# Mutational analysis of a minibinder against a bacterial GIY-YIG nuclease family protein

The target was a bacterial protein of the GIY-YIG nuclease family. Its binding site combined an acidic strand and loop with a helix bearing hydrophobic side chains between glutamates. No binding measurements enter this account: every structure and outcome is a prediction.

Target sequence: MDRKEMIRQYKETPRPAGVFVVRHRPSGRSLLGSSPDAPAMLNRIRAQLRMRGHPNKELQRDWNGGGADQFDFEVVDLLDEFEGPDLDVAAELEELEAVWREELGVEGAASY

Starting sequence of the 93-residue minibinder: DLSEEELREILEIVQEVKAILIPIIKILREELKEAKEDGESEEDLEALLKELKAVKRAYRVAQLMERRVIKKLKEADGGGKEDEDEDEEEEED

Initially, the binder's second helix supplied most of the interface, setting basic residues against target Asp80, Glu92, Glu95 and Glu103 and covering target Leu96, Val99 and Trp100. The first helix added salt bridges. A script chose the mutations, and each design was built from and compared with the baseline, the best design up to that point. Mutations were carried forward only when a design outperformed it.

## 1. R57K, R60E and V61A

The design combining R57K, R60E and V61A underperformed the starting sequence in silico. On the binder's second helix, Arg57 had paired with target Glu95, Arg60 with Asp80 and Glu92, and Val61 had rested against Val99. The mutant could not be placed reliably. Repulsion between binder Glu60 and the acidic site was a plausible cause, although that mutation was not isolated.

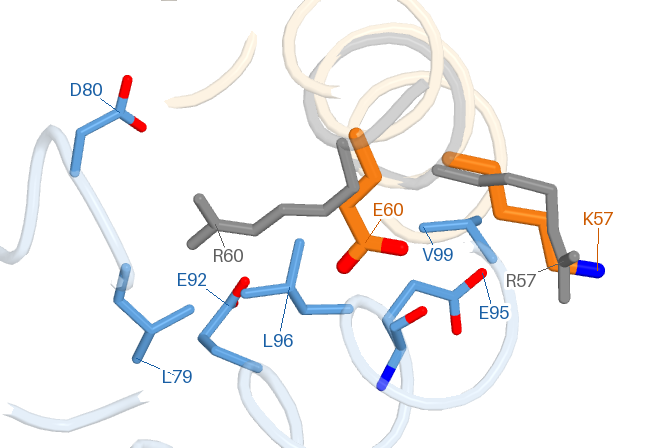
R60E and R57K overlaid on the earlier pose, with old side chains in gray, new ones in orange and target residues, including Asp80, Glu92 and Glu95, in blue. Each close-up shows one of several predicted models, with close polar atoms joined by dashes; some don't hold up in repeat predictions, and the text doesn't count them.

## 2. E66H and R68H

E66H with R68H also underperformed. In the second helix, binder Glu66 had lain near the like-charged target Asp80, while Arg68 had formed a salt bridge to target Glu103. No dependable binding mode emerged. Because histidine is mostly neutral, any relief of repulsion may have been outweighed by losing the bridge.

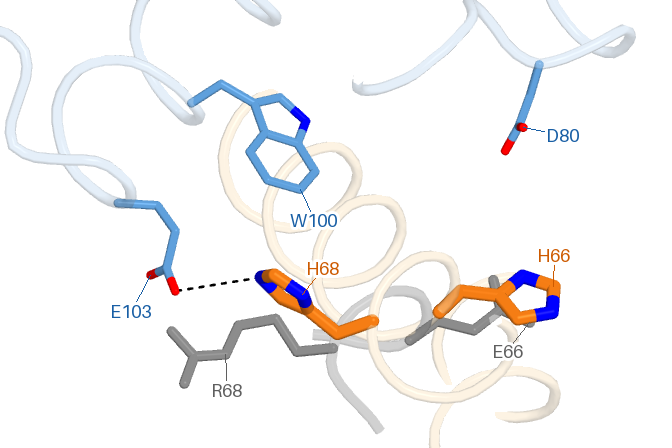
R68H and E66H beside target Asp80, Trp100 and Glu103.

## 3. K26E, R60Y and Q63K

Together, K26E, R60Y and Q63K underperformed in silico. Binder Lys26, on the first helix, had grazed target Glu83, and binder Gln63 had hydrogen-bonded to target Asp77 and the Leu78 backbone. The new arrangement was uncertain. Removing the Arg60 salt bridges and adding an acid could have masked any benefit from Lys63.

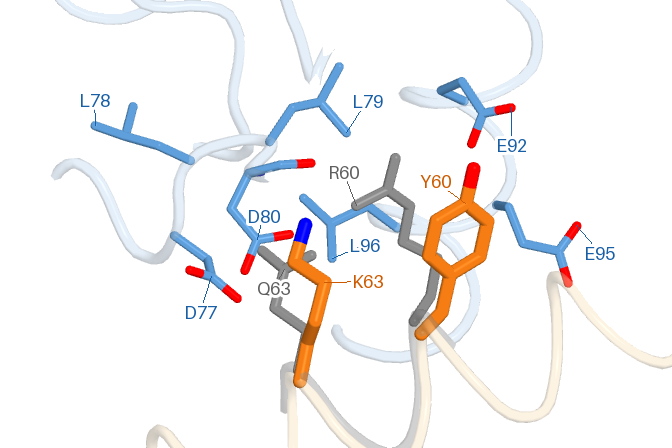
R60Y and Q63K superimposed on the earlier pose, near target Asp77, Asp80 and Glu92.

## 4. Y59I

The single mutation Y59I underperformed the baseline. Binder Tyr59, in the second helix, had both leaned against target Asp80 and hydrogen-bonded to it. Isoleucine has neither the ring nor the hydroxyl, which may explain why no well-defined complex was predicted.

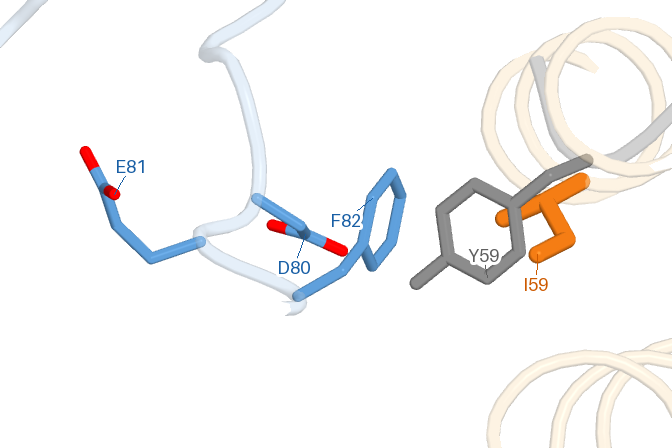
Y59I with target Asp80, Glu81 and Phe82.

## 5. L64V and E89F

With L64V and E89F, the design outperformed the starting sequence in silico and became the baseline. Binder Val64 touched target Val99, Trp100 and Glu103, just as leucine had, so a smaller hydrophobic group could serve at this patch. Binder position 89, in the third helix, had no persistent target contact before or after. The contacts did not explain the gain.

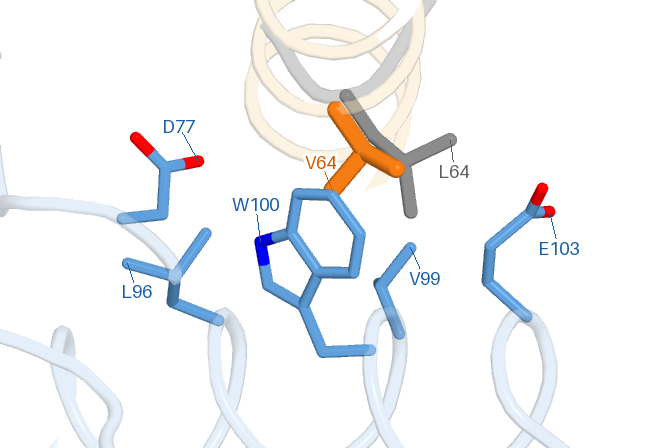
L64V facing target Val99, Trp100 and Glu103.

## 6. R57H and R67Y

Adding R57H and R67Y produced a design that underperformed by a wide margin. Binder Arg57 had by now only brushed target Glu95, whereas Arg67, further along the second helix, had hydrogen-bonded to the target Val76 backbone and lain against Asp77 and Trp100. Losing that attachment may have mattered, but the mutant's placement was too uncertain to tell.

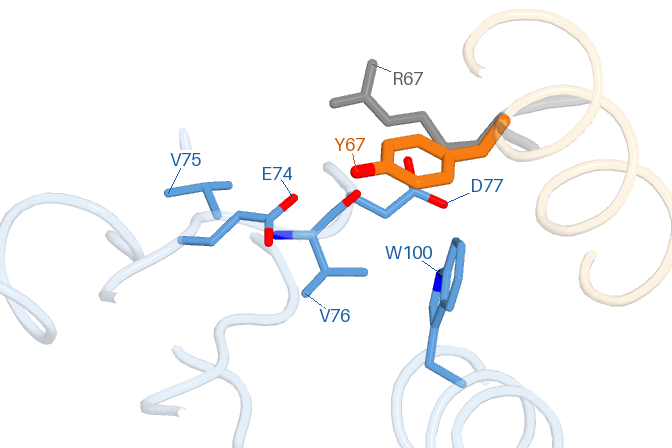
R67Y laid over the earlier pose, near target Val76, Asp77 and Trp100.

## 7. I25L, R60M and V64A

The set I25L, R60M and V64A greatly underperformed in silico. Binder Ile25 had made no lasting contact, but Arg60 had paired with target Glu92 and lain along Leu79, Glu95 and Leu96. No reliable complex resulted. Methionine removed the charge, and alanine at binder position 64 probably covered less of the hydrophobic patch.

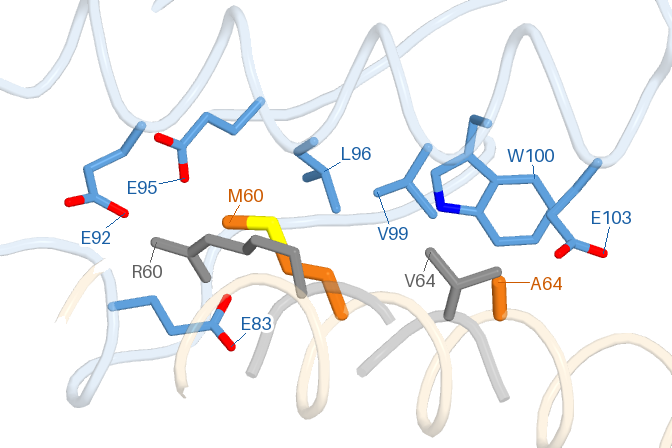
R60M and V64A opposite target Glu92, Leu96, Val99 and Trp100.

## 8. E30A, R57H and Q63K

The set E30A, R57H and Q63K outperformed the baseline and was carried forward. Binder Lys63 kept glutamine's hydrogen bond to the target Leu78 backbone and formed salt bridges with Asp77 and Asp80. Binder position 30 still lacked a steady contact, and His57 only skimmed target Val99.

The binder also shifted: its Lys26 met target Phe82 and its Arg29 reached the Glu83 backbone, while its Lys18 parted from Asp80 and its Arg60 from Leu79 and Leu96. A cation between the aspartates was the likeliest benefit, though Q63K was never tested alone and had been part of the underperforming design 3.

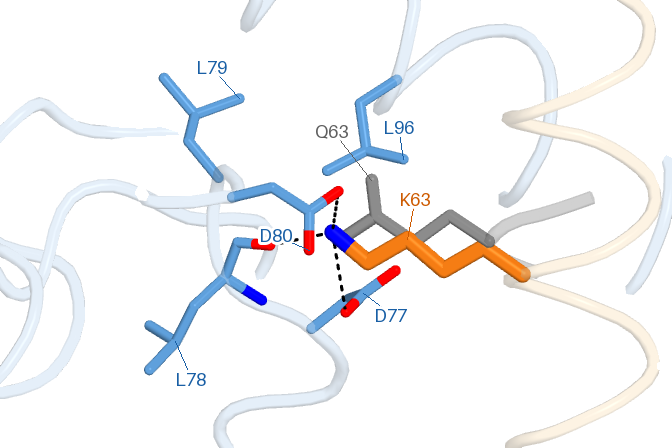
Q63K among target Asp77, Leu78 and Asp80.

## 9. R67Y

Introduced alone, R67Y outperformed the baseline by a wide margin in silico and was retained. Binder Arg67 had bonded to the target Val76 backbone and paired with Asp77. Tyrosine instead hydrogen-bonded to target Glu74 and nestled against Val76, Trp100 and Leu104, a surface suited to an aromatic ring with a polar tip. As the pose adjusted, binder Arg29 moved from target Glu83 to Glu81, Phe82 and Asp86.

This sequence differed from design 6 only by E30A and Q63K. Possibly binder Lys63, by pairing with target Asp77, had made Arg67 dispensable.

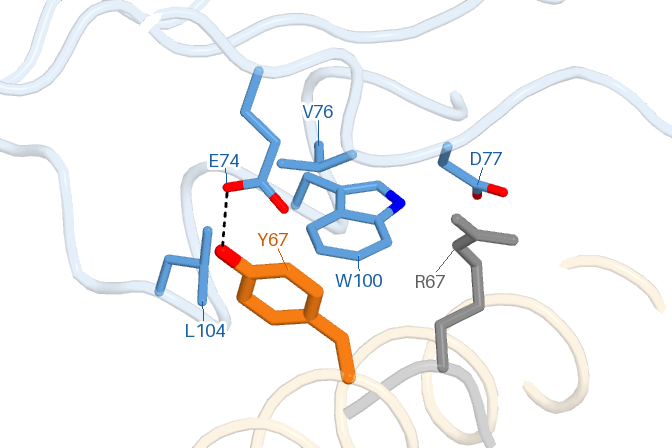
R67Y beside target Glu74, Val76, Trp100 and Leu104.

## 10. Y59W

Y59W markedly underperformed the new baseline. Binder Tyr59 had hydrogen-bonded to target Asp80 while resting on Phe82 and Glu83. Tryptophan touched Asp80 and Phe82 but lost the bond, and binder Arg29 and Lys56 lost backbone hydrogen bonds nearby despite gaining other contacts with target Glu83. Alongside Y59I, this suggested that tyrosine's shape and hydroxyl mattered more than hydrophobic bulk.

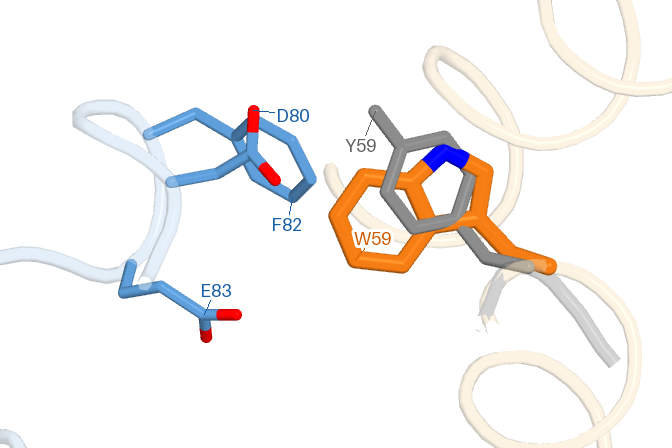
Y59W against target Asp80, Phe82 and Glu83.

## 11. K26R

K26R performed on a par with the baseline and was not kept. Arginine preserved this first-helix contact with target Phe82 and added a salt bridge to Glu81, while binder Lys71 paired with target Glu74. The extra bridges brought no evident advantage, perhaps because water competes well for charges at an interface's edge.

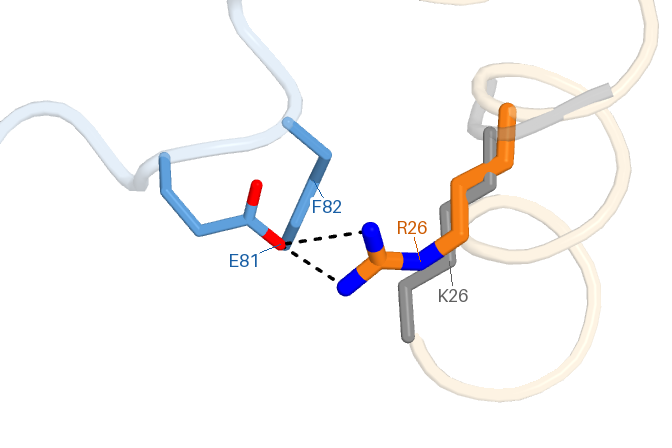
K26R next to target Glu81 and Phe82.

## 12. I25M, K56R and R60F

In silico, the combination of I25M, K56R and R60F underperformed substantially. Binder Met25 preserved the contact with target Phe82. Binder Arg56 paired with target Glu92 and Glu95 but gave up lysine's links to Glu83 and Asp86. Binder Phe60 still covered target Leu96 and Val99, yet could not replace arginine's salt bridges to Glu83, Glu92 and Glu95. That loss probably contributed, as may the withdrawal of binder Arg29 from target Glu81 and Phe82.

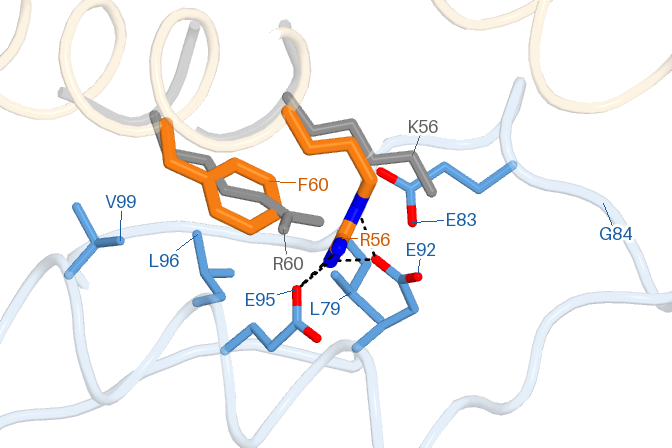
R60F and K56R near target Glu83, Glu92, Glu95 and Leu96.

## 13. I22Y, R60Y and K81H

A design bearing I22Y, R60Y and K81H underperformed. In a shifted pose, binder residue 22 exchanged target Phe82 for Asp80, and binder loop position 81 remained without a stable partner. Like phenylalanine, Tyr60 lay against target Glu95, Leu96 and Val99 without salt bridges, again suggesting that nonpolar contact alone was insufficient there.

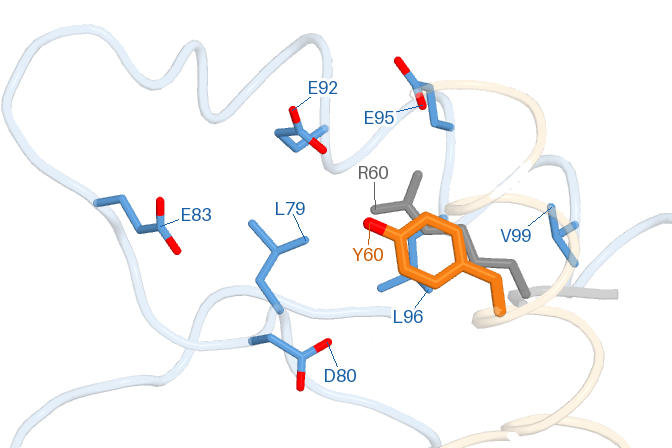
R60Y surrounded by target Glu83, Glu92, Glu95, Leu96 and Val99.

## 14. R29N and K53R

R29N with K53R roughly matched the baseline, which stayed unchanged. Binder Asn29 lost arginine's links to target Glu81 and Asp86, but kept the hydrogen bond to the Phe82 backbone and touched Pro85. At binder position 53, a salt bridge to target Glu95 dwindled to a glancing contact. Neither charge pair therefore appeared essential.

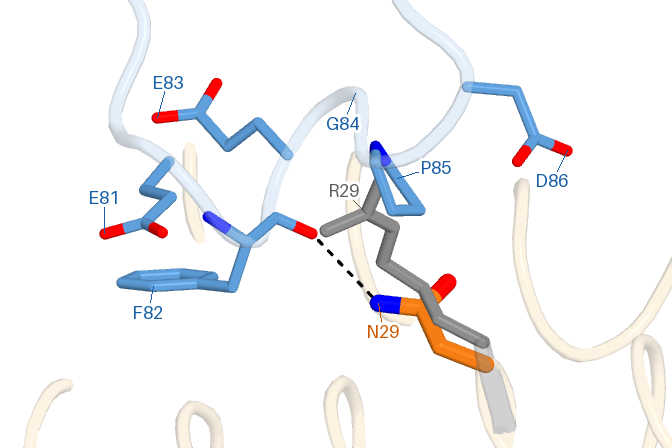
R29N alongside target Phe82, Pro85 and Asp86.

## 15. R29G, R60H and A62Q

When R29G, R60H and A62Q were combined, the design underperformed heavily in silico. The binder shifted, and its Gly29 scarcely reached target Pro85, forfeiting arginine's hydrogen bonds. Binder His60 hydrogen-bonded to target Glu83 and still met Leu96 and Val99, but formed no salt bridges. Binder position 62 had no steady contact in either form, so the polar losses were the more likely explanation.

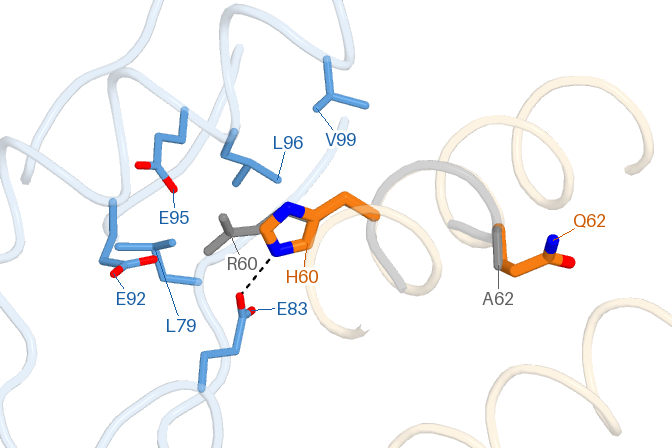
R60H and A62Q with target Glu83, Glu92, Leu96 and Val99.

## 16. R29L, R68A and E82F

R29L, R68A and E82F together strongly underperformed. Binder Leu29 touched target Phe82 but could not bond to its backbone. Binder Ala68 lost arginine's hydrogen bond to the target Glu103 backbone and its contact with Leu104. The binder's own position 82, in the third helix, engaged the target steadily in neither form. Either arginine loss could have been responsible.

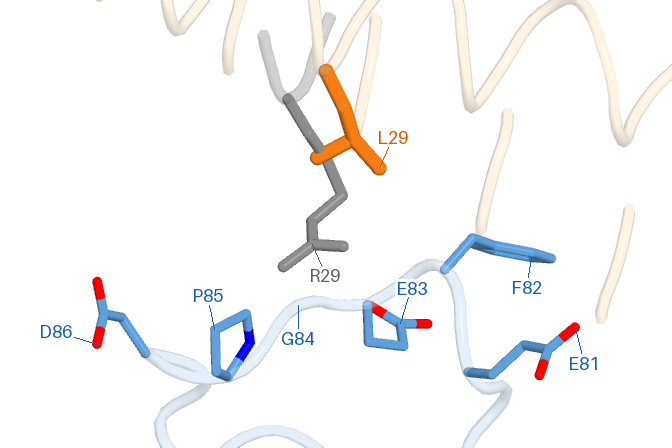
R29L near target Glu81, Phe82 and Asp86.

## The best design and the preferences of the site

Design 9 was the best overall and far outperformed the starting sequence in silico, with a confidently predicted interface. It carried E30A, R57H, Q63K, L64V, R67Y and E89F.

Final sequence: DLSEEELREILEIVQEVKAILIPIIKILRAELKEAKEDGESEEDLEALLKELKAVKHAYRVAKVMEYRVIKKLKEADGGGKEDEDEDEFEEED

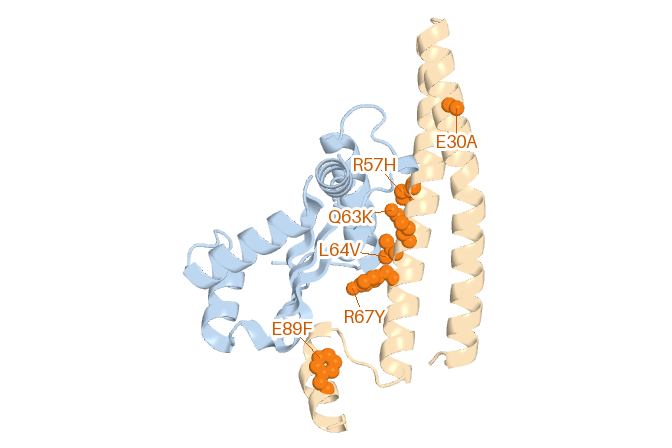
The final complex, with the target in pale blue, the binder in pale orange and side chains that differ from the start as orange spheres.

The predictions favored a binder whose second helix matched the target's acids with positive charge while covering its hydrophobic patch. Binder Arg60 did both, bridging target Glu83, Glu92 and Glu95 and lying across Leu96 and Val99. Every design that replaced it underperformed, although each also carried other mutations. Binder Lys56 and Lys63 complemented further acids, the latter at target Asp77, Asp80 and Glu83.

The clearest single-mutation evidence favored tyrosine at binder position 59, bonded to target Asp80, and at position 67, against target Glu74, Val76, Trp100 and Leu104. The benefit of Tyr67 was seen only with Lys63 and Ala30 present. Nearby, the binder's hydrophobic Val64 and long, polar Arg68 engaged target Glu103 and Leu104. On the first helix, binder Ile22, Ile25 and Lys26 gathered around target Phe82, and position 29 appeared to need a hydrogen-bond donor such as arginine or asparagine.

The predictions argued against isoleucine or tryptophan at binder position 59 and, less directly, against neutral or acidic residues at 60, glycine or leucine at 29, alanine at 64 and replacement of Arg68. Additional peripheral salt bridges offered no computed advantage.